Researcher: How does a small helical binder grip a surface where aromatic and aliphatic side chains lie among charges and exposed backbone? That is the problem posed by this site on a transcriptional regulator from Lactococcus.

The target sequence is: MKFNIINAIRTNNFNDPDIQNKLISSWNDNQNLVKEAFTMGKTVFGVYHEYESNYKGDYSFSIGIEDFLKGKYDCSSYAWKKYEIDTSDKLGILNTWKIIWDAEEKGNLTRIYDFDLEVYDPNGKIYILVAYR

The starting binder, of 66 residues, is: SNASALAVLRGEHMARLYRAVVEAEKRRPDGSFEEIAAELERLLREANLDDPEIVEVAIQILEDDQ

Computed backbone of the complex, before any changes:
Amino acid sequence: MKFNIINAIRTNNFNDPDIQNKLISSWNDNQNLVKEAFTMGKTVFGVYHEYESNYKGDYSFSIGIEDFLKGKYDCSSYAWKKYEIDTSDKLGILNTWKIIWDAEEKGNLTRIYDFDLEVYDPNGKIYILVAYR
Amino acid sequence: SNASALAVLRGEHMARLYRAVVEAEKRRPDGSFEEIAAELERLLREANLDDPEIVEVAIQILEDDQ
Repeated sequence: MKFNIINAIRTNNFNDPDIQNKLISSWNDNQNLVKEAFTMGKTVFGVYHEYESNYKGDYSFSIGIEDFLKGKYDCSSYAWKKYEIDTSDKLGILNTWKIIWDAEEKGNLTRIYDFDLEVYDPNGKIYILVAYR
Repeated sequence: SNASALAVLRGEHMARLYRAVVEAEKRRPDGSFEEIAAELERLLREANLDDPEIVEVAIQILEDDQ
């Protein structure tokens, strides 16, 4: 998969009181591009990148849009651990990130921390891709 | 306050709401607003996104398309 990012915000999971407003505004300000992408049958990404350190540090969040021909982000650069999201769980994405973080703390997953993806496919599937070694 | 309603304000729900609106419009291409909104609510129930505050946000997204 290849994609381009369309925005960037800077935040932290544990010490930014504005994180929800930043994430909501990112999607809302770009809603026309996101809806257009889904109409065209393209995958949309939540992109976590530019990490200061690990999941406890500051990072950038961007929205990514699939672009096979002109995409500057290339998923073939890494090996990916895939976590499928249970959409019947209203907290499925958050609970899956908690599983990922627990695996790193236990030494069962070594993350690269270049970029990581929440993947929203146009047919309703959601999964997380984490770059690992 | 409702924990599920607060979850609607996170980015993960916004993408899912946009996708649901696009799908409802595709399923009812000649539909009235009321017909498309009914399809949207059905899609949201199937996706476990049917809390009233979430549905209200989704309806506002649909209205902006009309």

Modeller: The binder lays its first helix against the target's W27 and Y120, while its loops and third helix add polar contacts. Plausible as they may seem, all the structures and outcomes here are computed, not measured.

Researcher: In the first round, does the binder replacement A15L improve recognition of the target?

Modeller: No, predicted recognition worsens greatly. A15, in the first helix, nestles against the target's W27 and Y120, whereas the leucine variant cannot be placed reliably. I infer that this spot suits a methyl group and crowds a branched chain. The starting binder remains the best design so far.

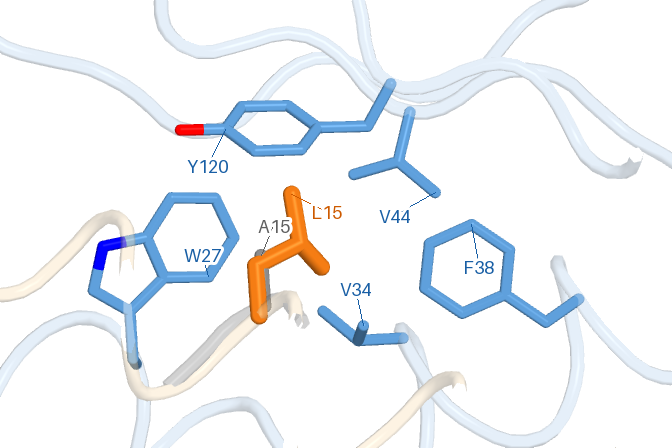
A15L is shown near the target's W27 and Y120, with the old side chain gray, the new one orange and target residues blue. In every panel, a dashed line is a polar contact in that particular model; the description keeps to bonds found in a majority of the models.

Researcher: How would you classify Y18M+E41R: affinity-enhancing, affinity-reducing or neutral?

Modeller: Affinity-enhancing, by prediction. In the first helix, methionine gives up tyrosine's hydrogen bond to the backbone of target W27 but still lies against W27, Q31, V34 and K35. Its flexible chain may fit that surface better. Binder L9 also reaches target L94, and binder I61 engages target K35. Position 41, in the second helix, has no lasting target contact either way, but neither replacement is isolated. Both enter the best design so far.

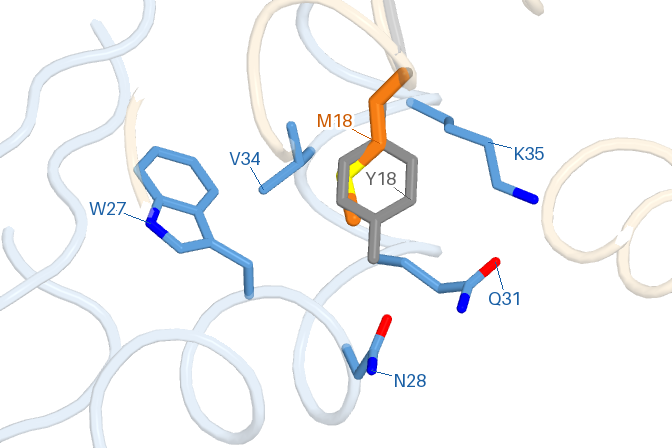
Y18M is shown with the target's W27, Q31, V34 and K35.

Researcher: What would you expect from applying R19E to that design?

Modeller: Expect weaker binding, likely. The first helix's R19 hydrogen-bonds to the target backbone at D121, G124 and K125. Glutamate keeps only the G124 bond and brings a negative charge close to D121. Repulsion and the loss of arginine's hydrogen-bond donors could both contribute, so R19 stays.

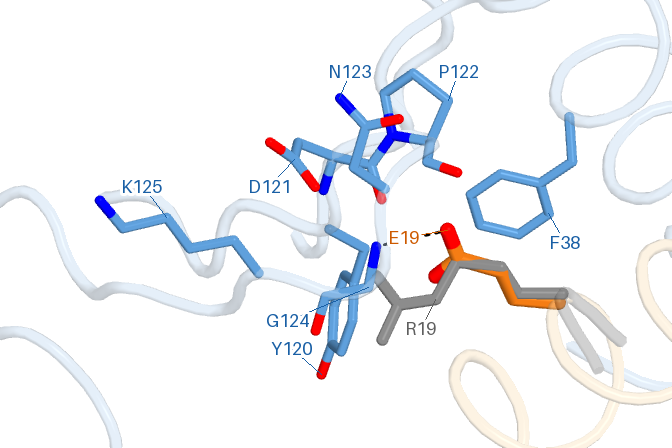
R19E is shown with the target's F38 and D121 through K125.

Researcher: Would R10H make a stronger or a weaker candidate?

Modeller: Neither; the predictions make it seem equivalent. R10, in the loop before the first helix, only grazes target Q20 and I24, and histidine has no persistent contact. There is apparently little to lose, and the replacement is not kept.

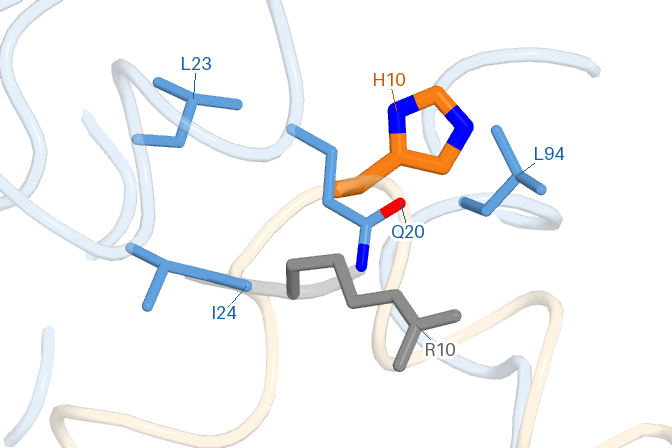
R10H is shown near the target's Q20 and I24.

Researcher: With A15R, is binding tightened or loosened?

Modeller: Greatly loosened, by the look of the prediction. Alanine's fit against target W27 and Y120 gives way to a complex with no dependable arrangement. A long, charged chain is probably hard to accommodate in this snug aromatic spot. A15 stays.

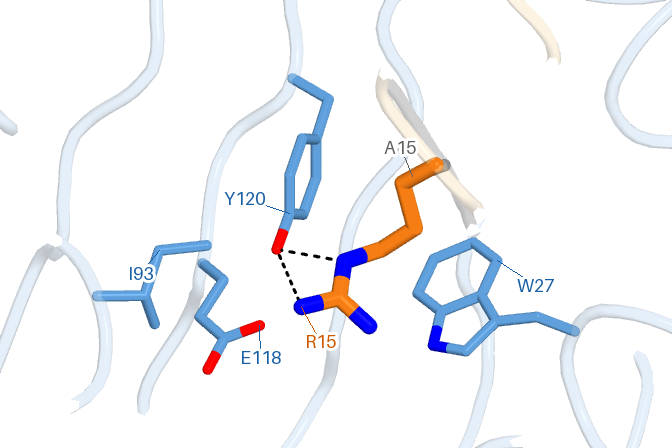
A15R is shown near the target's W27 and Y120.

Researcher: Does A15S+D65E leave binding intact?

Modeller: No, it severely impairs predicted binding. Serine still touches target W27 and Y120, and glutamate preserves the third helix's salt bridge to target K35. Binder R16 gains a bond to the backbone of target T87, while L9 loses target L94. These contacts hardly explain so large a drop. Burying a hydroxyl may be costly, but D65E could contribute, and both are dropped.

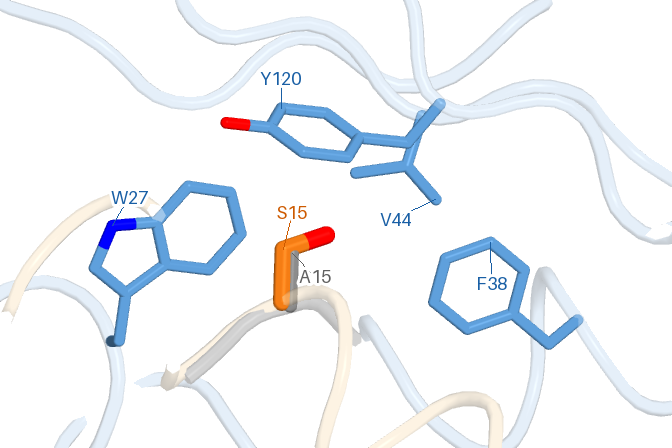
A15S is shown with the target's W27, F38, V44 and Y120.

Researcher: Does V8W improve recognition?

Modeller: No, predicted recognition is about the same. V8, in the opening loop, brushes target L23, whereas tryptophan rests against target Q20 and L94. The extra contact brings no evident benefit, perhaps because settling a flexible loop has a cost. It is not kept.

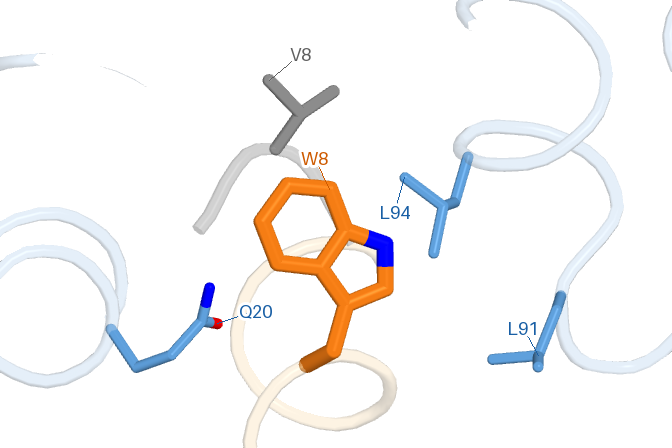
V8W is shown near the target's Q20 and L94, with the old binder laid onto the new pose.

Researcher: Which class does E12K fall into?

Modeller: Neutral, as modelled. E12, early in the first helix, leans on target I93. Lysine instead forms a salt bridge with target E118 and a hydrogen bond with target Y48. The charges match, but removing water from them may cancel the gain. The best design so far keeps E12.

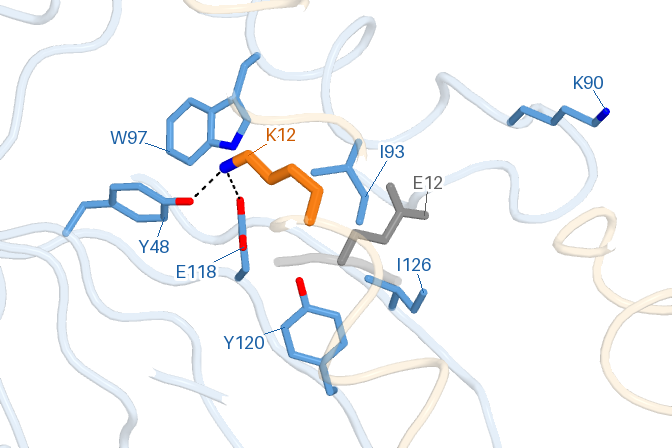
E12K is shown with the target's Y48, I93 and E118.

Researcher: What would you expect of S4T+M14Y?

Modeller: Expect weaker binding, likely. In the opening loop, serine has no lasting contact and threonine just skims target K90. In the first helix, tyrosine extends methionine's contact with target W27 to I24 and N28, but binder L9 loses target L94. The rigid ring may disturb the neighbouring fit, though its effect is not isolated. Neither is kept.

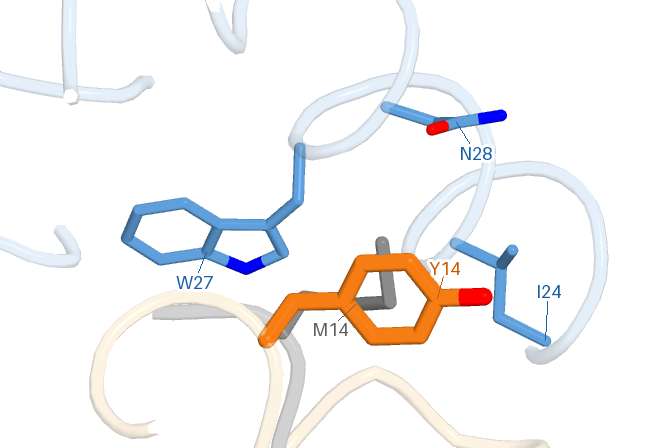
M14Y is shown with the target's I24, W27 and N28.

Researcher: Is G11Y+A15Y a stronger or a weaker candidate?

Modeller: Weaker, the prediction suggests. Glycine at the start of the first helix only grazes target W27, while its replacement meets L23. Tyrosine 15 retains target W27 and Y120 and adds V34 and V44. However, the binder shifts, with R16 losing target Y120 and R19 losing target P122. The rings seem to find room by displacing other contacts, and both are discarded.

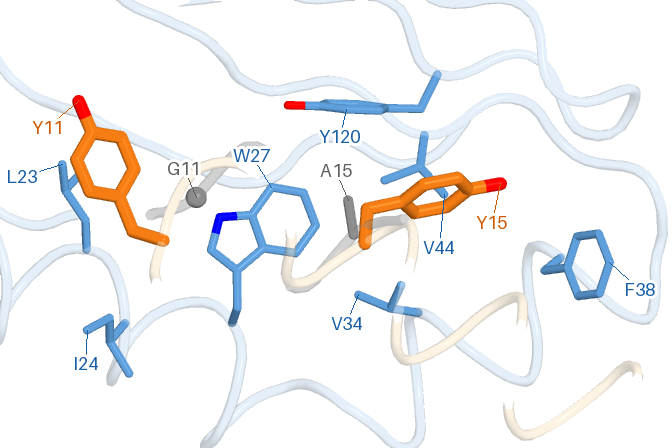
G11Y+A15Y is shown with the target's L23, W27, V34, V44 and Y120.

Researcher: Does E12R+D51S tighten or loosen binding?

Modeller: It loosens it, going by the prediction. Arginine keeps the contact with target I93 and adds bonds to Y48 and E118. Serine, in a binder loop, forfeits D51's salt bridge to target K90. Since lysine at 12 is neutral, I suspect the lost bridge, although arginine could behave differently. Neither is carried forward.

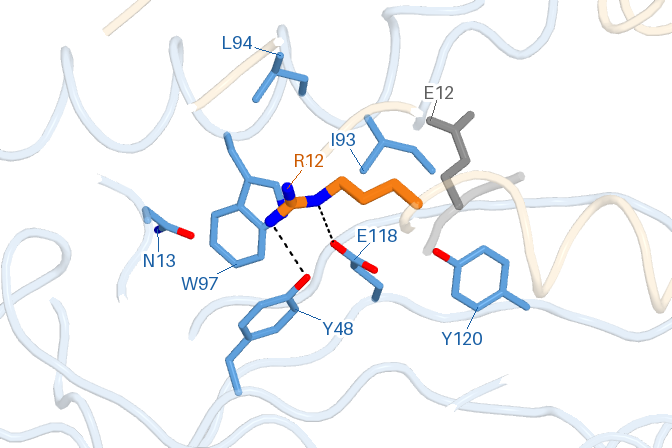
E12R is shown with the target's Y48, I93 and E118.

Researcher: Does A5G+E12K leave binding intact?

Modeller: Yes, predicted binding is essentially untouched. The binder shifts, and position 5 in the opening loop trades a faint contact with target Q20 for one with L94. Lysine again reaches target Y48 and E118, this time retaining I93. The charge pair still brings no apparent advantage, so the best design so far stands.

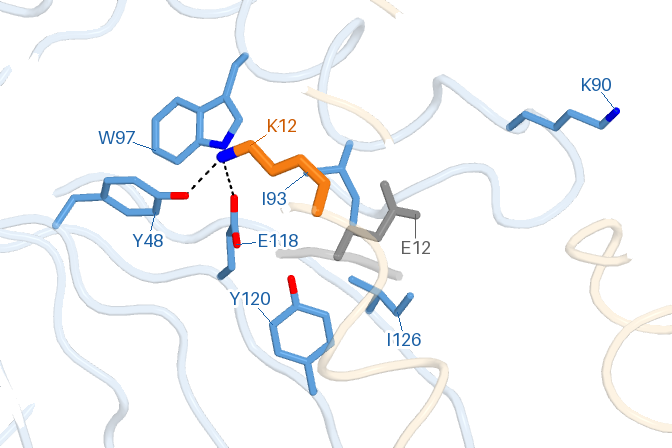
E12K is shown with the target's Y48, I93, W97 and E118.

Researcher: Does G11L improve recognition?

Modeller: No, it is predicted to be about unaffected. Where glycine skims target W27, leucine meets the nonpolar L23 and I24. Binder L9 moves from target L94 to K90, and E12 picks up target L91 and G92. There seems to be room for a side chain here, with no net benefit from the rearrangement. G11 stays.

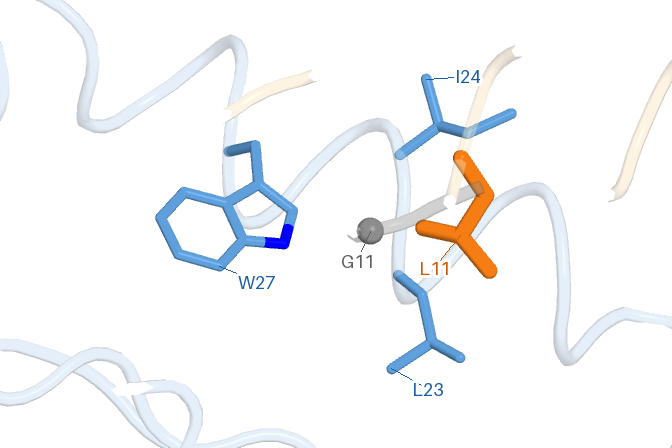
G11L is shown with the target's L23, I24 and W27.

Researcher: How would you classify V8F+R16Y?

Modeller: Affinity-reducing, by prediction. Phenylalanine trades valine's faint contact with target L23 for one with K90. In the first helix, tyrosine keeps arginine's contacts with target T87 and I126 but loses Y120. The binder shifts, and its N48 loses a hydrogen bond to the backbone of target S88. Arginine's flexible reach may suit this position better, but either replacement could be responsible. Both are dropped.

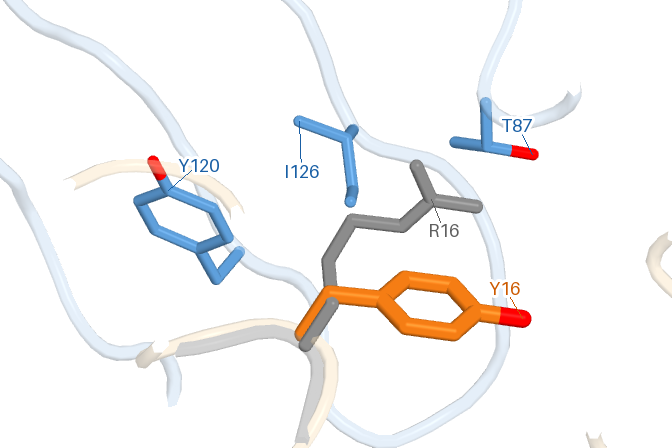
R16Y is shown with the target's T87, Y120 and I126.

Researcher: What would you expect from V8N?

Modeller: Expect stronger binding, probably. Asparagine merely brushes target K90, as valine does L23, so its own contacts explain little. Its neighbours rearrange: L9 moves from target L94 to I24, R10 takes up L94, and G11's backbone hydrogen-bonds to target Q20. I infer that a small polar residue lets this loop settle more favorably. V8N joins the best design so far.

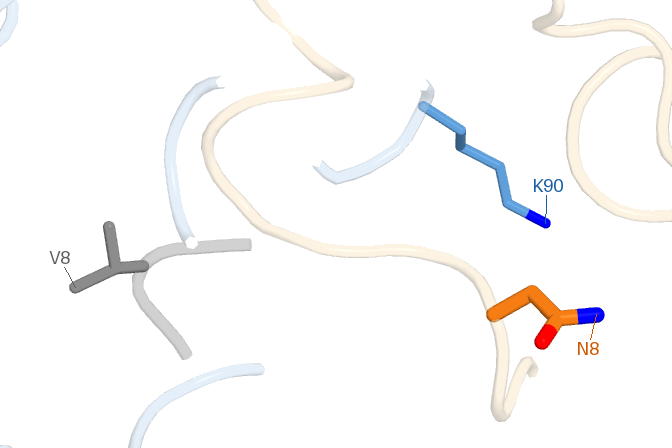
V8N is shown near the target's K90, with the old binder laid onto the new pose.

Researcher: Against that design, is E12F+N48D a stronger or a weaker candidate?

Modeller: Weaker, it seems from the prediction. Phenylalanine extends the contact with target I93 to L94, W97 and E118. Aspartate, in a binder loop, still touches target S88 but loses the bond to its backbone. The binder shifts, and the contacts just gained by L9, R10 and G11 disappear, which may outweigh the added hydrophobic contact. Neither replacement is isolated, and neither is kept.

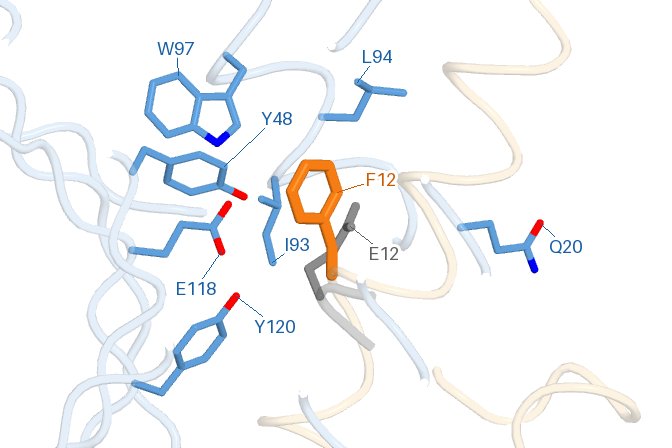
E12F is shown with the target's I93, L94, W97 and E118.

Researcher: With N48Y+D65Q, is binding tightened or loosened?

Modeller: Seemingly neither, as modelled. Tyrosine stays against target S88 without the hydrogen bond, and glutamine stays against target K35 without the salt bridge. Binder R19 trades its backbone partners for target P122 and also touches N123. Those particular polar bonds appear dispensable in this combination, but the pair offers no gain and is not kept.

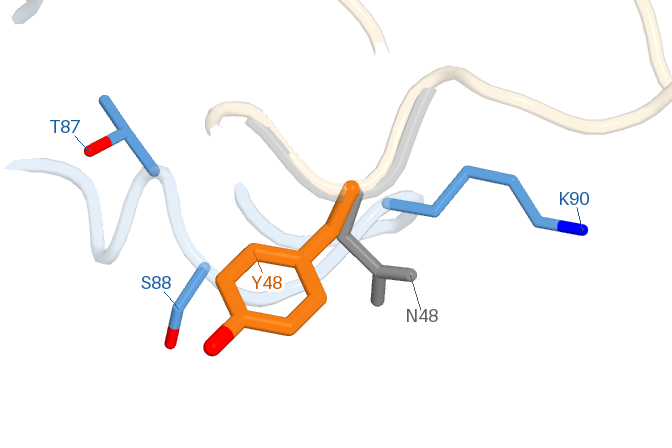
N48Y is shown with the target's T87, S88 and K90.

Researcher: Which design is best overall?

Modeller: The one carrying V8N+Y18M+E41R. It has a confidently modelled interface and is predicted to bind far better than the starting design.

Its sequence is: SNASALANLRGEHMARLMRAVVEAEKRRPDGSFEEIAAELRRLLREANLDDPEIVEVAIQILEDDQ

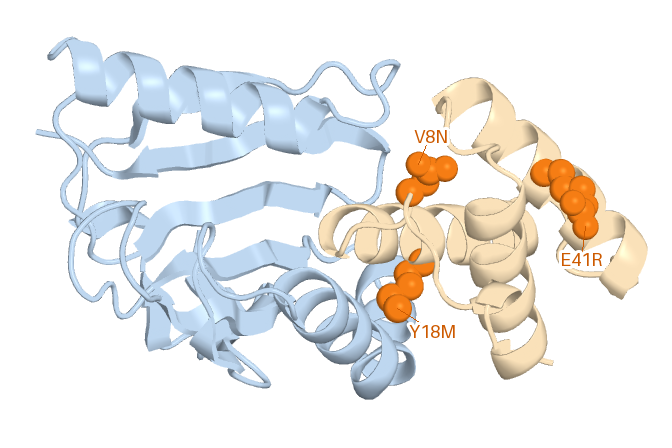
The whole final complex is shown with the target pale blue, the binder pale orange and the side chains that differ from the start as orange spheres.

Researcher: So what does this target want from a binder?

Modeller: The predictions favor a closely fitted first helix. Alanine at 15 suits target W27 and Y120, and every variant changing it fares worse. Arginine at 19 supplies donors to the target backbone around D121, with V22 resting on nearby F38. Methionine at 18 is favored beside target W27 and V34, though it appears only together with E41R. M14, R16 and D51's salt bridge to target K90 look worth keeping, on the weaker evidence of paired replacements.

In the opening loop, the predictions favor a small polar asparagine at 8, apparently for its effect on its neighbours. Positions 10, 11, 12, 48 and 65 tolerate some change without reward. The things to avoid are bulk or polarity at 15, negative charge at 19, and large rings that gain contacts while shifting the binder away from those it already has.